A phenylalanine sits on a loop of our target, offering an aromatic ring to whatever comes near. The target is a low molecular weight protein arginine phosphatase from a Syntrophomonadaceae bacterium, and our binder is a helical miniprotein of 89 residues.

Here is the target: MKKLLFVCSGNTCRSPMAKVIFQQLLSDKNNINITADSAGLFTSPGLPASDSAIRVMFDMGLDLSSHSSQVINESLMTEADLVLTMTREQRLYLAGQFPKKEYKIFTLGQFIGQTDRDIEDPYGRSLEMYRKSSQEIKEILIKVMNKLLDDKTAD

And here is the starting binder: QRREAERELERLMHRFEEALVRMYAKDPEFGEVLQRKFQEAGGDFLEMLKAIAELPPEELKEFRAGIERNDPEAAEILDRLLEALKELQ

Predicted starting complex, target first:
């Protein structure tokens, strides 16, 4: 069982969207060997996802309405096999907090060989900006999933 | 109204948390100060902000100077955050 952890600053916008999008992509492939979770670097526990994130996910057929924020911690970092941040700055922060776990921390872009590709923060902006961010996340996550599934190819 | 003040606090908190993450990339030593303050607040960002608001004036001035050195706009956001926290009391 491989555990992925998606991380952004607040765990109310980008990383919750990444989690549910990736869960749907796994379901579409009938994959039962990979799970996904999300957390925030600087947040308070128990916050709902933003209204706009919930709305955009709903328009994509995904349910984010029960999301509750959680703060990154040692247990989550230890249990995760792969940690994917939305931006390079978030990766640097997280690697500084957990230096012994740097080997499994990448941005979404870095993991697929696009090292300068960060996901823009949609918070406080239009619903269209949330749609744009979610579509970019989905595009990258398709490649993430394919990379993970290719690593499982035998012979 | 109280609901409006809470929404303003949430907006300012979000802007500030993003700025702090970026500051780590620019100034890792100050970034470690921020991480320590966060952990001392039990890993809860709102509690961290409340603790900053209660700092003695000289310590708050020094903290603000560290923020301003890295990101002057973030220092202005901090000022507004602290004001918003006072209004909710």
């Amino acid at each position: 069982m491989k555990k992925l952890l998606f991380v952004c600053s607040g765990n109310t916008c980008r990383s919750p969207m990444a989690k549910v999008i990736f869960q749907q992509l796994l379901s579409d492939k009938n994959n039962i060997n990979i799970t996904a979770d999300s957390a925030g670097l600087f947040t308070s526990p128990g916050l709902p996802a933003s209204d706009s994130a919930i709305r955009v996910m709903f328009d994509m057929g995904l349910d984010l309405s029960s999301h509750s924020s959680q703060v990154i911690n040692e247990s989550l970092m230890t249990e995760a096999d792969l940690v994917l941040t939305m931006t390079r700055e978030q990766r640097l922060y997280l690697a500084g907090q957990f230096p012994k776990k740097e080997y499994k921390i990448f941005t979404l872009g870095q993991f697929i060989g696009q090292t300068d590709r960060d996901i823009e923060d949609p918070y406080g902006r239009s619903l269209e900006m949330y749609r744009k961010s979610s579509q970019e996340i989905k595009e990258i996550l398709i490649k993430v999933m394919n990379k993970l599934l290719d690593d499982k190819t035998a012979d | 109204q109280r609901r409006e003040a809470e929404r303003e606090l949430e907006r300012l908190m979000h802007r500030f948390e993003e700025a702090l993450v970026r500051m780590y990339a620019k100034d890792p030593e100050f970034g470690e100060v921020l991480q320590r303050k966060f952990q001392e607040a039990g890993g809860d960002f709102l509690e961290m902000l409340k603790a900053i608001a209660e700092l003695p004036p000289e310590e708050l001035k020094e903290f603000r100077a560290g923020i301003e050195r890295n990101d002057p706009e973030a220092a202005e956001i901090l000022d507004r955050l602290l004001e918003a926290l006072k209004e909710l009391q």

Every structure and effect we discuss comes from a prediction, and real binding may differ.

That phenylalanine is the target's F42. Around it lie loops carrying S9, D121 and Y123, and a helical stretch from E89 to Q97. Each round tries a substitution on the running best, which changes only when something beats it.

We begin with E to G at position 17, in the binder's first helix. The glutamate rests against the target's S9 and hydrogen bonds to the backbone of G10. Swapped into the starting design, the change boosts predicted binding, and we carry it forward. Glycine only grazes the target's S9 and F42, while the binder's F45 gains a backbone hydrogen bond to S44. Perhaps removing the side chain lets the helix settle more comfortably.

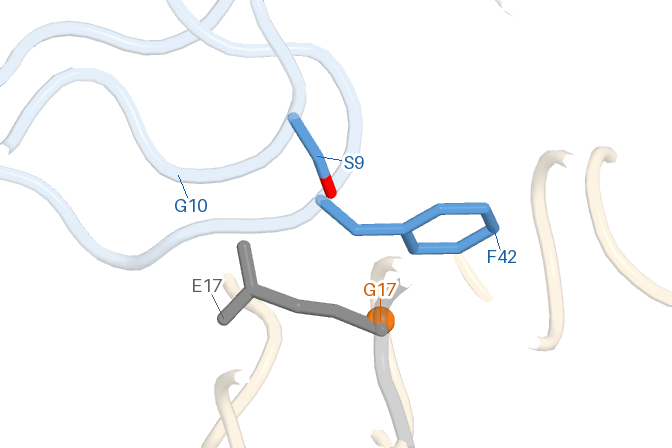
E to G at position 17 beside the target's S9, G10 and F42, with the old side chain gray, the new residue orange and target residues blue. Each close-up shows one of several predicted models, with close polar atoms joined by dashes; the text counts only contacts that most of the models share.

Next door, we try E to K at position 18. This glutamate touches the target's S9 and forms a salt bridge with R14, but also lies near the negative D121. The predicted consequence for complex formation is a loss. Lysine pairs with D121 and gives up R14, and several nearby binder contacts disappear. The arginine seems to be the more valuable partner.

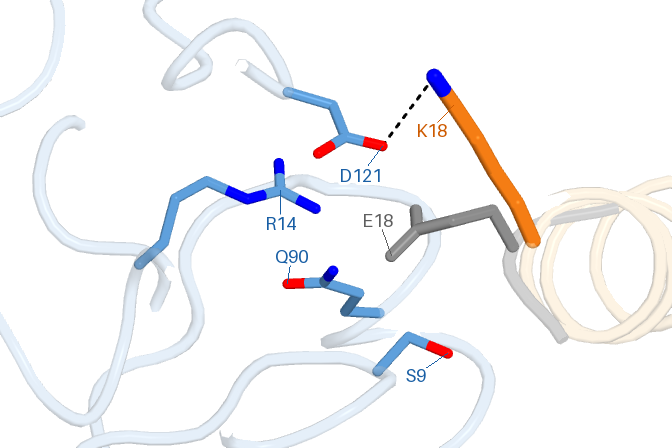
E to K at position 18, with the target's S9, R14, Q90 and D121.

Now G to A at position 43, in a binder loop that just brushes the target's T43 and V71. Predicted binding afterward is about the same, so glycine stays. The new methyl group meets V71, but contacts fade elsewhere, which may cancel any benefit.

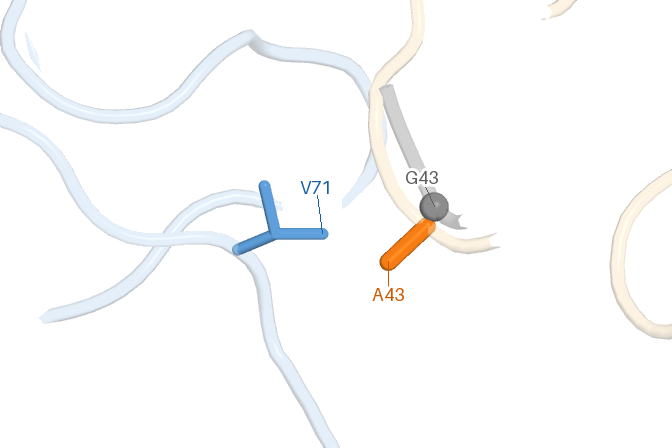
G to A at position 43, with the target's V71.

Back in the first helix comes H to A at position 14. The histidine hydrogen bonds to the target's D121 and leans on Y123. Carrying alanine, the binder is expected to bind much like the running best. Only the Y123 contact remains here, while the binder's R7 finds a salt bridge with the target's D51. The hydrogen bond appears dispensable, or is compensated.

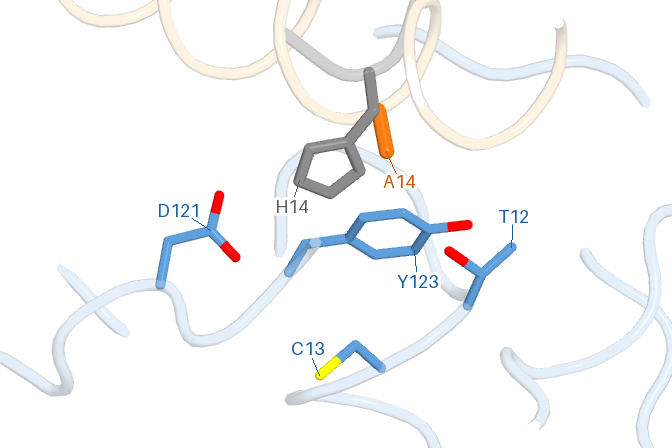
H to A at position 14, with the target's T12, C13, D121 and Y123.

In the second helix we try Q to H at position 39, where glutamine scarcely reaches the target's Q97. In the prediction, this makes the binder neither tighter nor looser. Histidine holds no lasting contact, and there was probably little to lose.

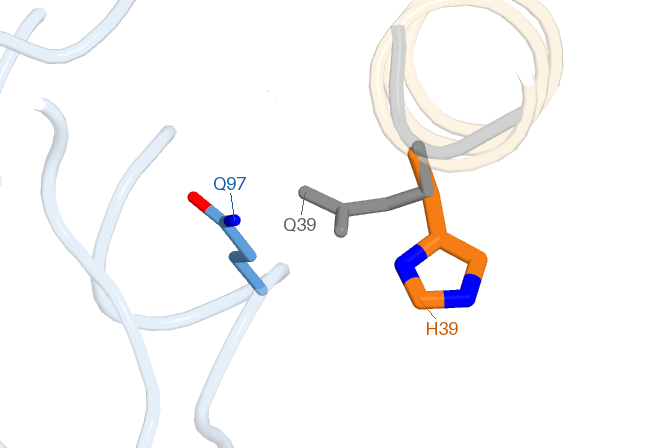
Q to H at position 39, with the target's Q97.

Then R to V at position 11, where the first helix lies against the target's Y123. Engineered into the running best, the substitution preserves predicted binding. Valine touches the same ring, suggesting that this contact needs neither length nor charge.

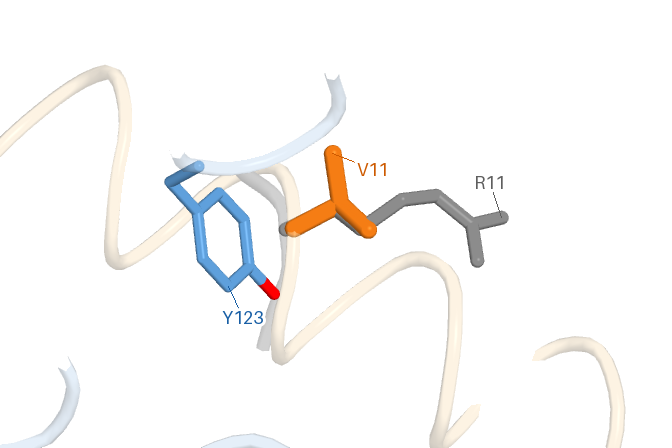
R to V at position 11, with the target's Y123.

We return to the glycine skimming the target's S9 and F42, with G to N at position 17. Swapped in, the change impairs modelled binding. Asparagine presses on both residues and hydrogen bonds to the F42 backbone, but the binder's R11, H14 and F38 each lose a contact. Glycine has now beaten both glutamate and asparagine, so space here is probably tight.

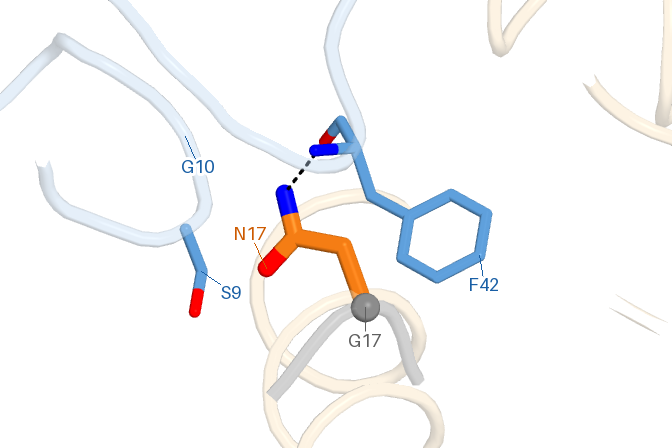
G to N at position 17, with the target's S9, G10 and F42.

Over in the third helix, consider F to M at position 45. The ring lies on the target's F42 and T43, while its backbone hydrogen bonds to T43 and S44. The computed consequence is no real difference. Methionine keeps all these contacts, so a flexible, greasy chain can apparently stand in for the ring.

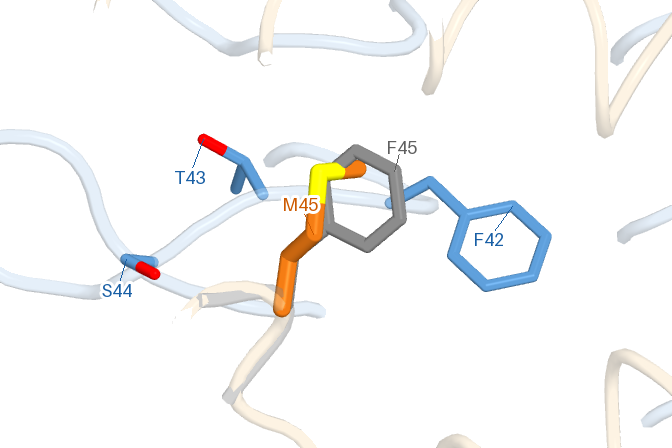
F to M at position 45, with the target's F42, T43 and S44.

Our next round is F to H at position 38, in the second helix, where phenylalanine nestles against the target's L41, F42 and V71. Binding after this substitution is predicted to be stronger, and histidine joins glycine 17 in the running best. It still touches the target's F42, now reaches Y93, and hydrogen bonds to both Y93 and the backbone of L41. The likely advantage is a ring that can pack while satisfying polar groups that phenylalanine cannot.

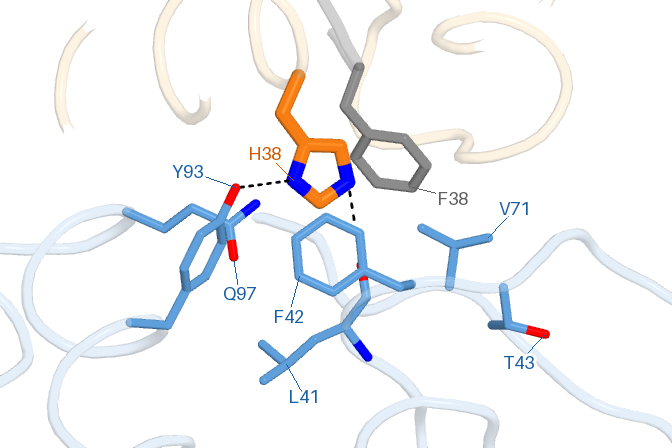
F to H at position 38, with the target's L41, F42, T43, V71, Y93 and Q97.

Now take F to T at position 45, again replacing the ring on the target's F42 and T43. Carrying threonine, the binder is predicted to bind worse than the running best. It touches both residues and adds a hydrogen bond to the T43 backbone, but a short, polar side chain probably covers them less well than phenylalanine or methionine.

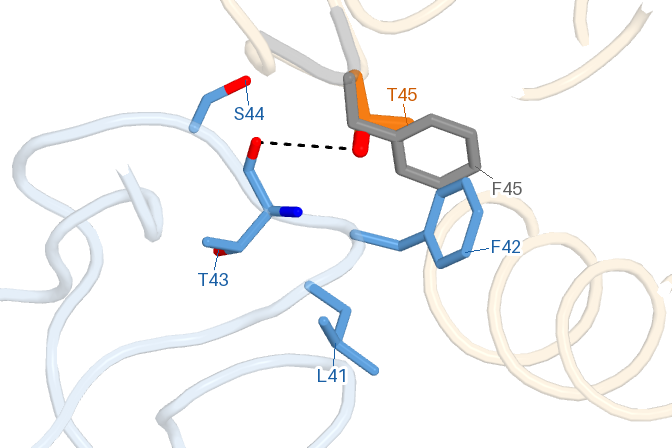
F to T at position 45, with the target's L41, F42, T43 and S44.

We revisit the histidine beside the target's D121 and Y123, with H to Y at position 14. Relative to the running best, the modelled binder is neither tighter nor looser. Tyrosine keeps a hydrogen bond to D121, touches Y123 and extends to G10. With small and large residues both accepted, this position looks permissive.

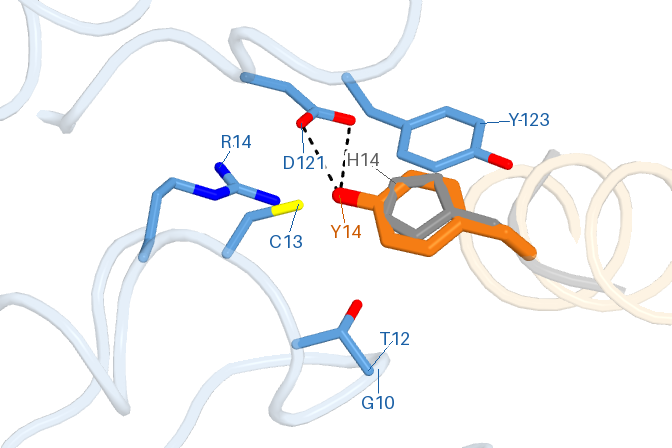
H to Y at position 14, with the target's G10, T12, C13, R14, D121 and Y123.

Then F to N at position 45, where the ring covers the target's F42 and T43. Engineered into the running best, it loosens predicted binding dramatically. Asparagine stays against both and hydrogen bonds to the F42 backbone, but the binder's L46 loses its backbone bond to S44, and H38 no longer packs against Y93. As with threonine, a hydrogen bond seems a poor exchange for hydrophobic bulk.

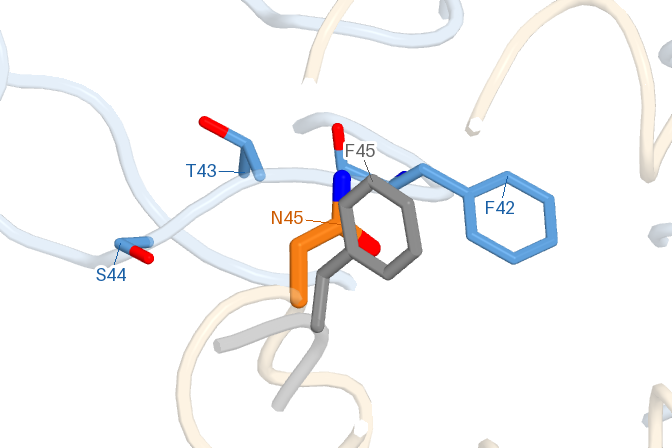
F to N at position 45, with the target's F42, T43 and S44.

In the first helix, we try V to K at position 21. Valine sits among the target's F42, E89 and Q90. Swapped in, lysine impairs computed binding. It keeps those neighbors and hydrogen bonds to S9, but forms no salt bridge with E89, and the binder's E18 loses its bridge to the target's R14. A long, positive side chain may disturb that pairing.

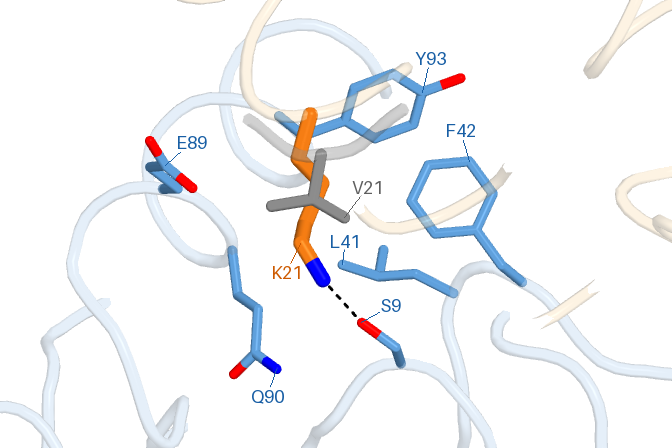
V to K at position 21, with the target's S9, L41, F42, E89, Q90 and Y93.

One turn along is Y to W at position 24, where tyrosine rests on the target's L92 and Y93. The expected consequence is a loss of affinity. Tryptophan adds contact with G96 and a hydrogen bond to the L92 backbone, yet the binder's Q35 lets go of Y93, and A25 of E89. The bigger ring may crowd its neighbors off the target helix.

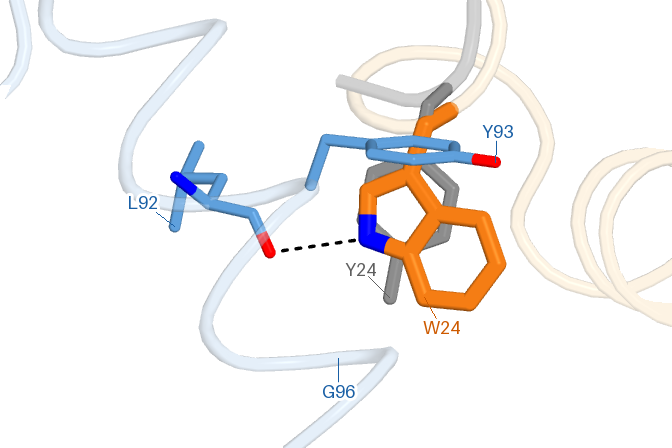
Y to W at position 24, with the target's L92, Y93 and G96.

Now D to S at position 44, a binder loop residue that hydrogen bonds to the target's S44. Predicted binding is essentially the same. Serine makes no stable contact, and the binder's F45 and L46 lose backbone bonds, while its Q35 and Q39 gain bonds to the target's Q97 backbone. These shifts may offset one another.

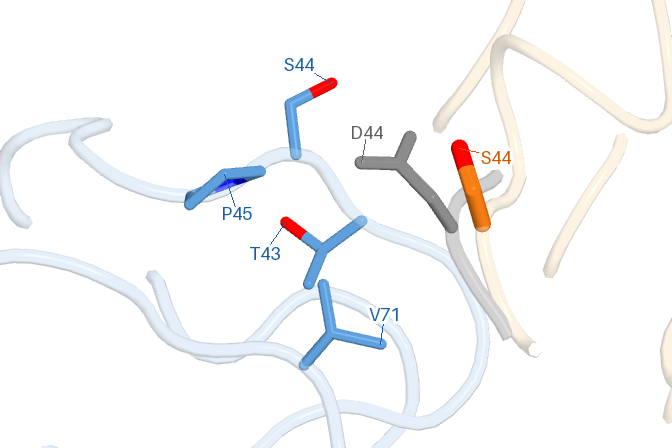
D to S at position 44, with the target's T43, S44, P45 and V71.

We turn to E to A at position 29, in the second helix, where glutamate has no persistent target contact. Carrying alanine, the binder is expected to bind like the running best. Alanine stays clear too, presumably leaving the interface undisturbed.

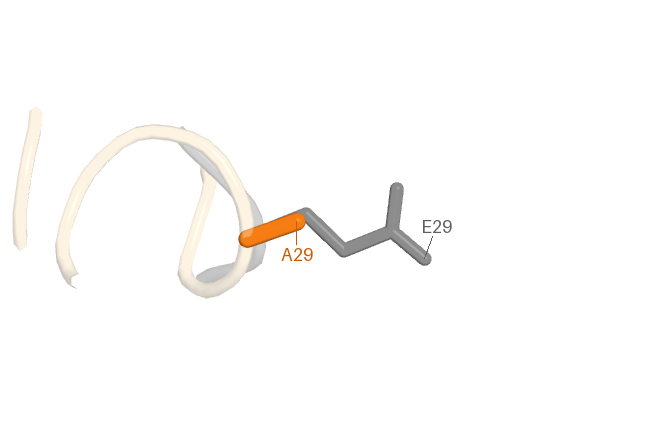
E to A at position 29, with no target residue near enough to draw.

The best design overall therefore carries E to G at position 17 and F to H at position 38. It is predicted to bind far better than the start, with a confidently modelled interface.

Here is its sequence: QRREAERELERLMHRFGEALVRMYAKDPEFGEVLQRKHQEAGGDFLEMLKAIAELPPEELKEFRAGIERNDPEAAEILDRLLEALKELQ

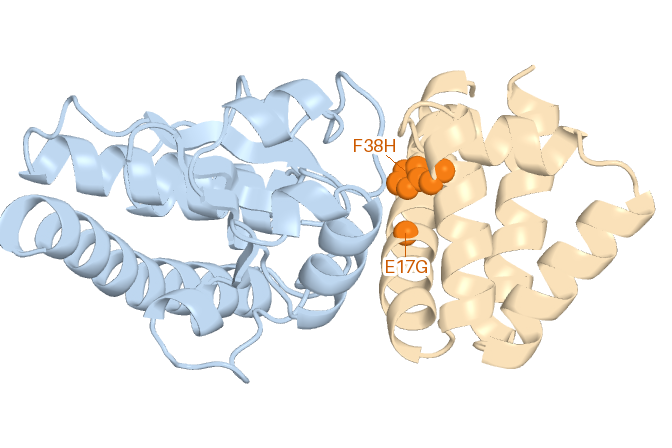
The final complex, with the target pale blue, the binder pale orange and the changed positions as orange spheres.

So what does this target want? The predictions favor surrounding its F42 with the binder's L20, V21, H38 and a large hydrophobic residue at 45, either phenylalanine or methionine. They favor glycine at 17, glutamate at 18 facing the target's R14, histidine at 38 linking the target's L41 backbone and Y93, and tyrosine at 24 on the target helix. Binder positions 11, 14, 29, 39, 43 and 44 tolerate the alternatives tried. The predictions argue against bulk at 17, lysine at 18 or 21, tryptophan at 24 and small polar residues at 45, even where these bring a new hydrogen bond.